# Substitutions in a minibinder against an aspartate/glutamate racemase family protein

The target was an aspartate/glutamate racemase family protein from Candidatus Saccharibacteria. Its site was a largely helical surface where charged side chains surrounded a small nonpolar patch.

Target sequence: MKQRIIIIGGMGPQASLELHRRIIRRTSANGARDGTDFPYIVHLSLPVPDFIANESRRSEALEIIINELKNISASIDDVIIIACNTAHLLQPDIERQLNIRITSMVDTAIDYVSRYYKTIRLLASPTTIRTGLYGKPLKAAGVTVLTPDKDEEQALEVIIRAVISGQAIPQSALDKIPIITQSEQANATNHPPVLLGCTELSCAFAKKPNTIDPMNILINHLSAQMSAIAKPDNKPETTVKSNSSYQITPSA

Starting binder, 65 residues: MSEEEFENIKEIIVEEPEEEFLGFLSWFAYRMRTGNPTEEQKKELLELFKEHNPQFAEYAKYILQ

The predicted pose of the binder on its target:
Amino acid sequence: MKQRIIIIGGMGPQASLELHRRIIRRTSANGARDGTDFPYIVHLSLPVPDFIANESRRSEALEIIINELKNISASIDDVIIIACNTAHLLQPDIERQLNIRITSMVDTAIDYVSRYYKTIRLLASPTTIRTGLYGKPLKAAGVTVLTPDKDEEQALEVIIRAVISGQAIPQSALDKIPIITQSEQANATNHPPVLLGCTELSCAFAKKPNTIDPMNILINHLSAQMSAIAKPDNKPETTVKSNSSYQITPSA
Amino acid sequence: MSEEEFENIKEIIVEEPEEEFLGFLSWFAYRMRTGNPTEEQKKELLELFKEHNPQFAEYAKYILQ
Repeated sequence: MKQRIIIIGGMGPQASLELHRRIIRRTSANGARDGTDFPYIVHLSLPVPDFIANESRRSEALEIIINELKNISASIDDVIIIACNTAHLLQPDIERQLNIRITSMVDTAIDYVSRYYKTIRLLASPTTIRTGLYGKPLKAAGVTVLTPDKDEEQALEVIIRAVISGQAIPQSALDKIPIITQSEQANATNHPPVLLGCTELSCAFAKKPNTIDPMNILINHLSAQMSAIAKPDNKPETTVKSNSSYQITPSA
Repeated sequence: MSEEEFENIKEIIVEEPEEEFLGFLSWFAYRMRTGNPTEEQKKELLELFKEHNPQFAEYAKYILQ
């Protein structure tokens, strides 16, 4: 059986669709031509309730995810990813109940940031900041994390809700995030890079300079991991390293 | 595990508010698997959980085994 990529998504659906699209685009950039060159992808776009504010909704969300992973016989052999930053709070329970391993977008981004940066600016939902999803691990790794002020927090909620719903992002909200939206500030090399700590922000700011995009970091990690796992067993010495430049570069 | 990272993790375990601790717990499990803590470091971390975050002490014990 061909190794599967399982996307736990729908939280929100625009962002999990974007992650799926970026995986396909990376595969194309790596030379895929026919449908058989593309990975076996199972995208679970699940209408999972908002579970952060309500513990009973947490159990409901977890039950939905676990049951659907069971329905597709998810196993340790699968590459399993979550297309939502805050949904990673469920990862330990999912892994424990199903005896599987999830490749964490959050942990992958933390590893990248801790390797290359002393200071970052975090843009994320108030929930992501409040739960310490990035802030606590980055502090542990010795990284200084700058968080949004009140005006920026309000604007980020508007931006994230617009992306979730597929609506245009109001310019008034974009104007309140100048470090990311104004080219002069975004290009300043003496400013900390901006960590896009929400998959909806990965959608909204995909091509902004001086950003770190956990979605792209995950895809880079999967691309290396899948190459090693999917490598043909029988032809090790005839492989020529491609030096093709890819137009789908991370907006790190 | 480096002394700097170990000291930072200890500081986080003793901090409030509890709400900000939830995101840390997910990463903590990952980092204990990848960071090679010593047995003395593990023992100290478990005692800090018991003292400062007792509601998570059984989870910490599972992770640190």

All structures and outcomes reported here were computed with a structural model and remain untested by experiment. Each round altered the working design, meaning the best binder so far, and was judged against it.

## Round 1: glutamate 15 to arginine and glutamate 19 to proline

The two replaced glutamates had formed salt bridges, Glu15 with target Lys139 and Glu19 with target Arg130. The variant came out behind in the prediction and had no reliable placement. Lost charge pairing or a helix disturbed by proline could have been responsible.

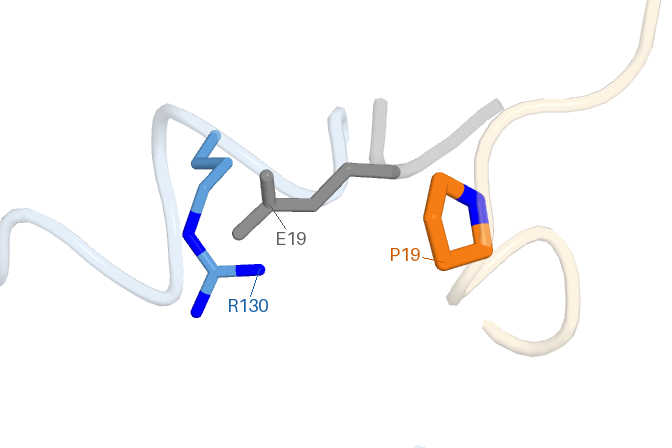
Glutamate 19 to proline near target Arg130, with the old side chain gray, the new one orange and the target blue. Here and below, any dashes link polar atoms that lie close in one sampled model; the description keeps to bonds found in a majority of the models.

## Round 2: glutamate 5 to arginine

Arginine replaced Glu5, which only grazed target Ala140 from the binder's first helix. Predicted binding was greatly reduced, and no dependable pose emerged. So marginal a contact did not explain the loss.

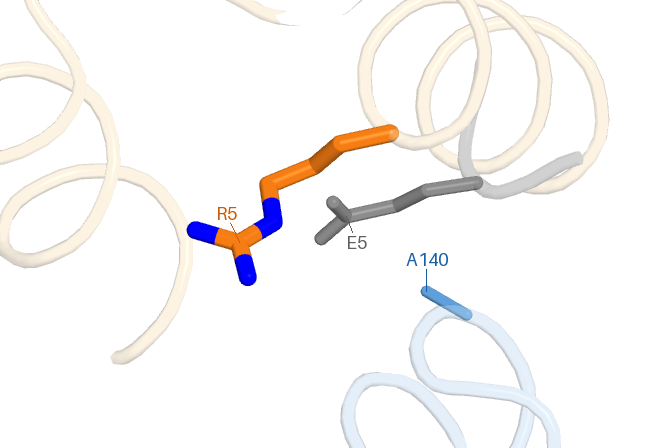
Glutamate 5 to arginine beside target Ala140.

## Round 3: glutamate 15 to aspartate

This substitution shortened the acid paired with target Lys139. It was predicted to be neutral and was not kept. Asp15 made no lasting contact, suggesting that this salt bridge was dispensable.

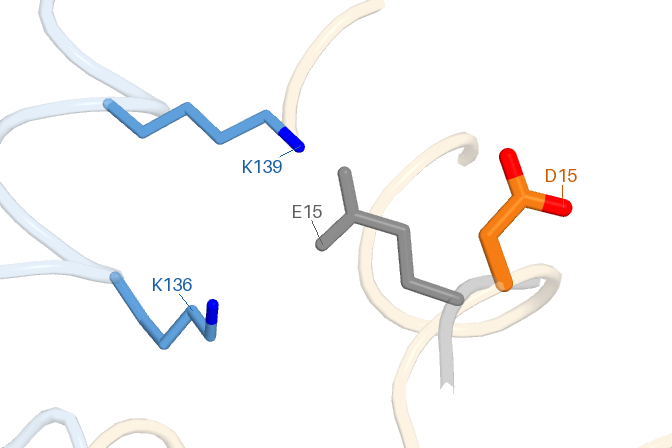
Glutamate 15 to aspartate with target Lys136 and Lys139.

## Round 4: tyrosine 62 to glutamate

Glutamate replaced Tyr62, a fourth-helix residue without stable target contact. The modelled interface improved, and the variant became the working design. Glu62 formed a salt bridge with target Arg96, probably anchoring this helix to the site.

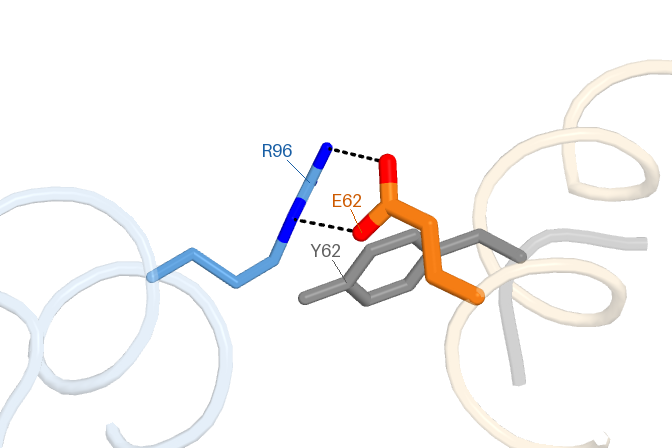
Tyrosine 62 to glutamate near target Arg96.

## Round 5: leucine 22 to isoleucine and serine 26 to glycine

In the binder's second helix, Leu22 had brushed target Leu89 and Thr131, and Ser26 target His88 and Pro92. Replacing both left predicted binding essentially unchanged, and neither substitution was retained. Ile22 kept the same light contacts, while Gly26 grazed target Pro92 and Asp107.

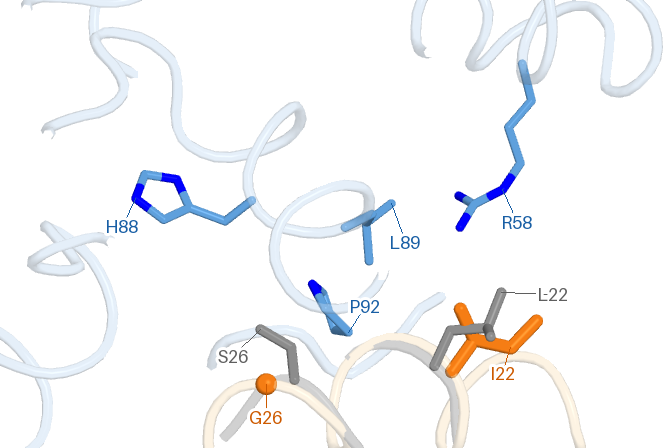
Leucine 22 to isoleucine and serine 26 to glycine, with target Arg58, His88, Leu89 and Pro92.

## Round 6: leucine 22 to isoleucine

Leu22, at the fringe of target Leu89 and Thr131, was now replaced alone. The prediction was again about level, so leucine stayed. Isoleucine reached the same neighbours, and side-chain branching apparently mattered little.

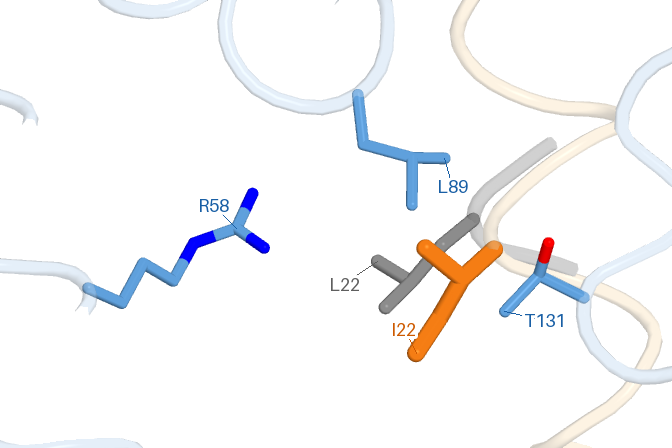
Leucine 22 to isoleucine with target Arg58, Leu89 and Thr131.

## Round 7: leucine 46 to tyrosine

Tyrosine replaced Leu46, which had no persistent target contact from the third helix. The substitution was predicted to be neutral and was set aside. Tyr46 likewise found no partner on the target.

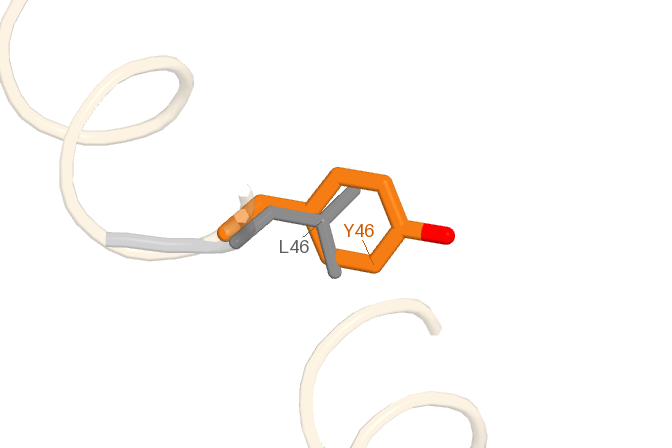
Leucine 46 to tyrosine, with no target residue nearby.

## Round 8: arginine 33 to glutamate

This substitution reversed the charge of Arg33, which rested against target Arg101 although both were positive. The modelled interface deteriorated. Glu33 formed a salt bridge with that arginine, but binder Tyr59 lost its packing against target Arg96, a cost that may have outweighed the new attraction.

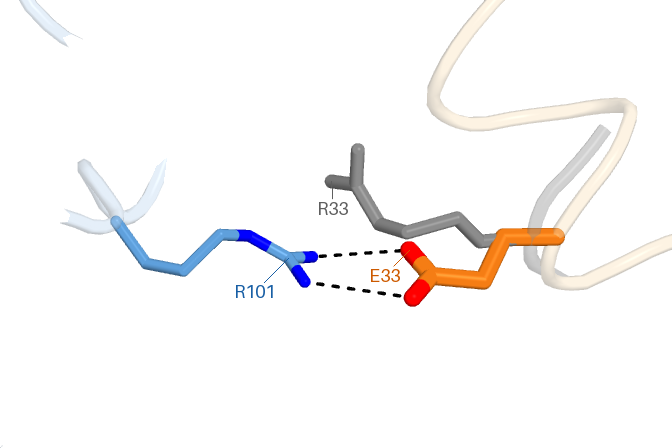
Arginine 33 to glutamate beside target Arg101.

## Round 9: phenylalanine 24 to tyrosine

A hydroxyl was added to Phe24, whose ring lay against target Lys136 from the second helix. The variant came out far behind in the prediction, with no trustworthy pose. The ring's surroundings may have lacked room or a hydrogen-bond partner for the hydroxyl.

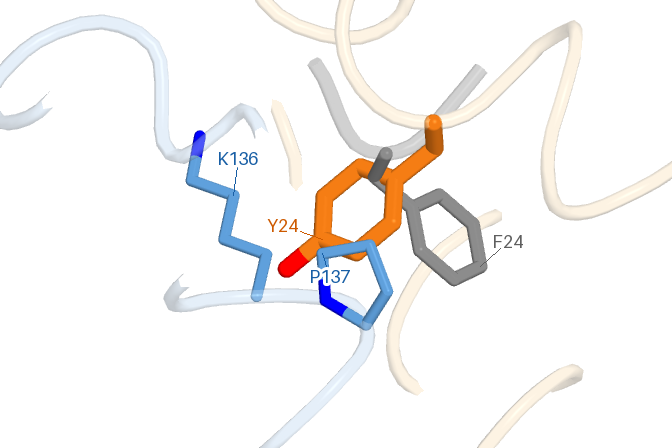
Phenylalanine 24 to tyrosine with target Lys136 and Pro137.

## Round 10: glutamate 20 to serine and glutamate 62 to arginine

Both replaced acids had made salt bridges, Glu20 with target Lys136 and Glu62 with target Arg96. Together the substitutions were predicted to be deleterious. Ser20 instead met target Thr131, and Arg62 brought positive charge close to target Arg96. Either lost pairing could have contributed.

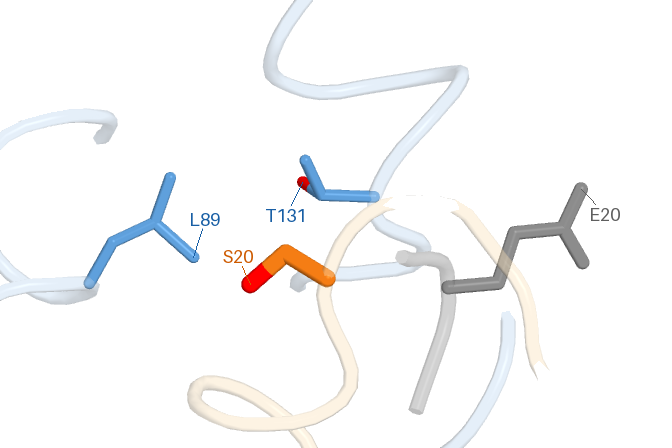
Glutamate 20 to serine near target Leu89 and Thr131, with the old binder overlaid on the new pose.

## Round 11: isoleucine 9 to tryptophan

Tryptophan replaced Ile9, a first-helix residue in faint contact with target Ala140. Predicted binding fell sharply, and the binder's position became uncertain. The large ring perhaps disrupted packing suited to a compact nonpolar side chain.

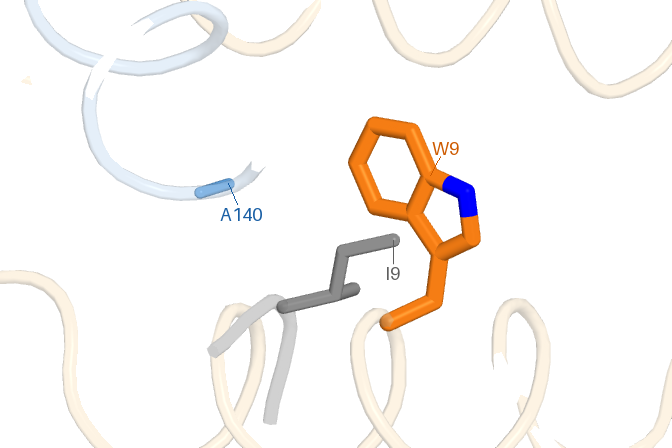
Isoleucine 9 to tryptophan beside target Ala140.

## Round 12: glutamate 5 to valine and glutamate 20 to aspartate

Glu5 had skimmed target Ala140, while Glu20 had both packed and paired with target Lys136. Replacing them reduced predicted binding. Val5 lightly touched target Ala140 and Ala141, and Asp20, like serine earlier, settled against target Thr131. Aspartate may have been too short for the bridge, although its effect was not isolated.

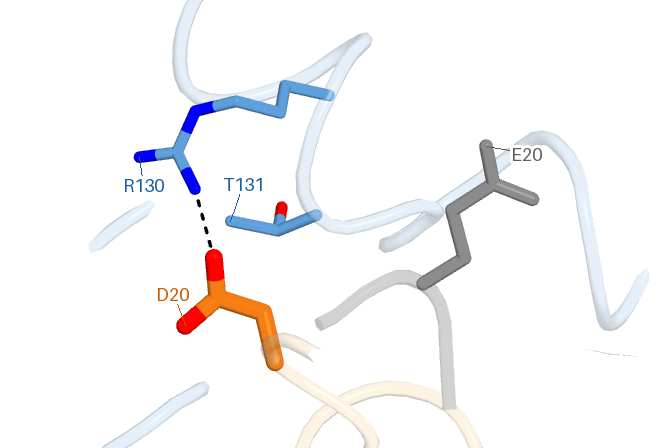
Glutamate 20 to aspartate near target Arg130 and Thr131, with the old binder overlaid on the new pose.

## Round 13: phenylalanine 24 to aspartate and tryptophan 27 to methionine

Phe24 had leaned on target Lys136, and Trp27 had covered target Ile110, Pro137 and Ala140. Their replacement was predicted to be strongly deleterious, leaving no credible pose. Removing both rings probably stripped away central nonpolar packing, but their separate contributions were unresolved.

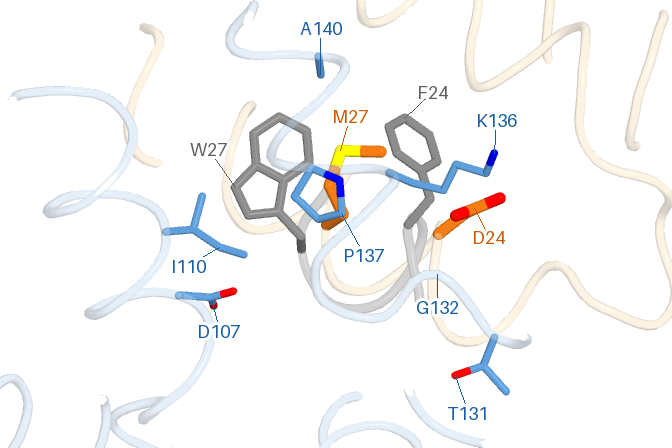
Phenylalanine 24 to aspartate and tryptophan 27 to methionine, overlaid on the earlier pose near target Ile110, Lys136, Pro137 and Ala140.

## Round 14: isoleucine 9 to arginine and tyrosine 30 to phenylalanine

Ile9 had bordered target Ala140, while Tyr30 lay against target Asp107 and Asp111, hydrogen bonding to the latter. With both replaced, the modelled interface deteriorated severely, and no reliable arrangement was found. The cause could have been the missing hydroxyl, a long charged residue at position 9, or both.

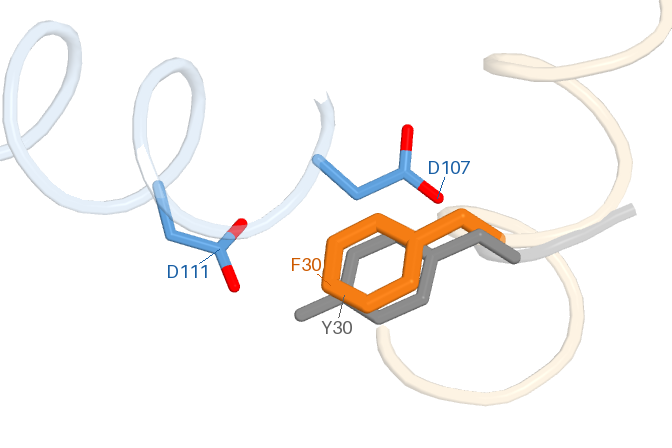
Tyrosine 30 to phenylalanine, overlaid on the earlier pose near target Asp107 and Asp111.

## Round 15: phenylalanine 21 to leucine

Leucine replaced Phe21, which scarcely reached target Thr131 from the second helix. The variant came out far ahead in the prediction and became the working design. Leu21 remained just as peripheral, but neighbouring binder Leu22 now packed against that threonine. The smaller side chain may have let the helix sit more snugly.

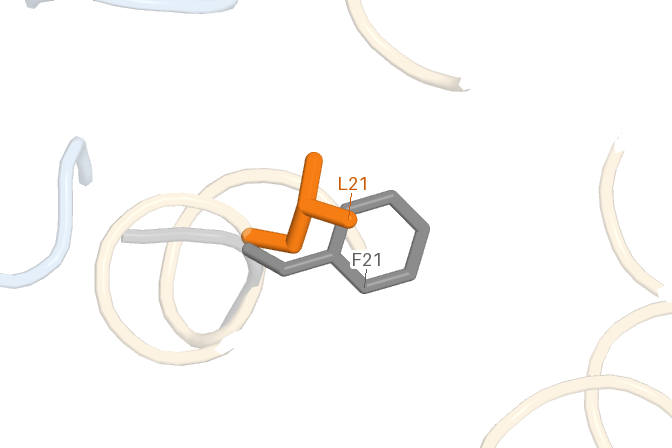
Phenylalanine 21 to leucine, with no target residue close enough to be drawn.

## Round 16: phenylalanine 24 to leucine

Leucine replaced Phe24, which by now rested on target Lys136 and Pro137. Predicted binding was much reduced, and the binder could not be placed with confidence. Nonpolar character alone seemed insufficient without the flat ring.

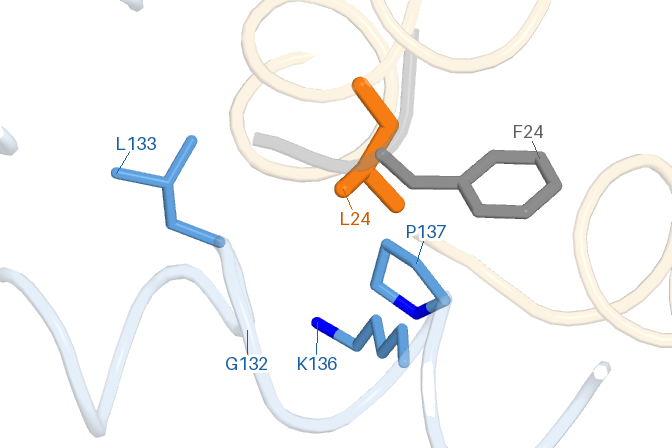
Phenylalanine 24 to leucine with target Gly132, Leu133, Lys136 and Pro137.

## Round 17: phenylalanine 6 to tyrosine and isoleucine 63 to alanine

Neither Phe6 in the first helix nor Ile63 in the fourth had consistently touched the target. The paired substitutions were predicted to be beneficial and were kept. The new residues also lacked stable contacts, but binder Asn8 gained a hydrogen bond to the backbone of target Lys139, and binder Ser26 packed against target Gln91. The effect was presumably indirect and could not be assigned to either substitution.

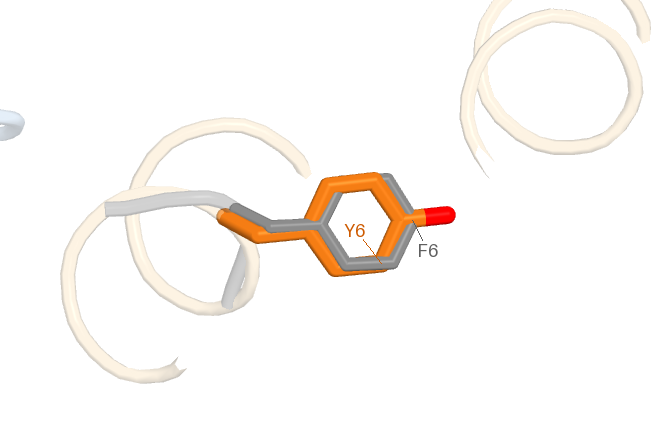
Phenylalanine 6 to tyrosine, with no target residue nearby.

## The final design and what the target favours

The best design carried tyrosine 62 to glutamate, phenylalanine 21 to leucine, phenylalanine 6 to tyrosine and isoleucine 63 to alanine. It came out far ahead of the start in the prediction, with a confidently modelled interface.

Final binder: MSEEEYENIKEIIVEEPEEELLGFLSWFAYRMRTGNPTEEQKKELLELFKEHNPQFAEYAKEALQ

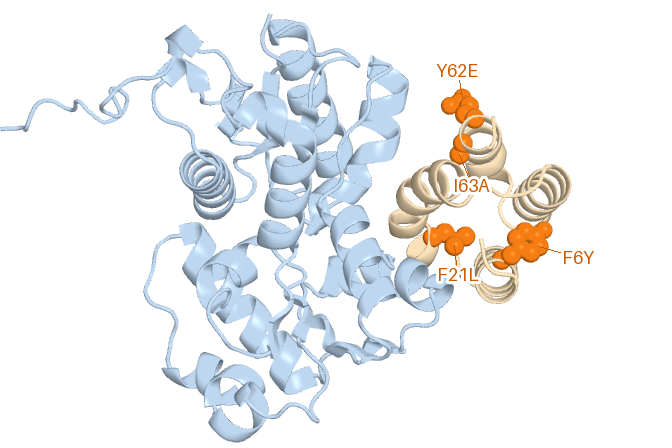
The final complex, with the target pale blue, the binder pale orange and the substituted side chains as orange spheres.

The predictions favoured an aromatic face on the binder's second helix: Phe24 against target Lys136 and Pro137, Trp27 over the nonpolar patch, and Tyr30 hydrogen bonded to target Asp111. The evidence was clearest for Phe24, since the other two were changed only in paired substitutions. Nearby, binder Gly23 and Asn8, both untested, hydrogen bonded to the target's backbone.

Around this core, the predictions favoured glutamates facing the target's basic residues, with binder Glu19 at Arg130, Glu20 at Lys136, Glu62 at Arg96 and, in the final model, Glu16 at Lys136 and Lys139. They also preferred leucine to phenylalanine at binder position 21, and Tyr6 together with Ala63, despite little direct contact.

The predictions argued against replacing binder Phe24, enlarging Ile9, placing arginine at position 5 and, less certainly, shortening Glu20. They also preferred arginine to glutamate at position 33, where a new salt bridge came with lost packing elsewhere.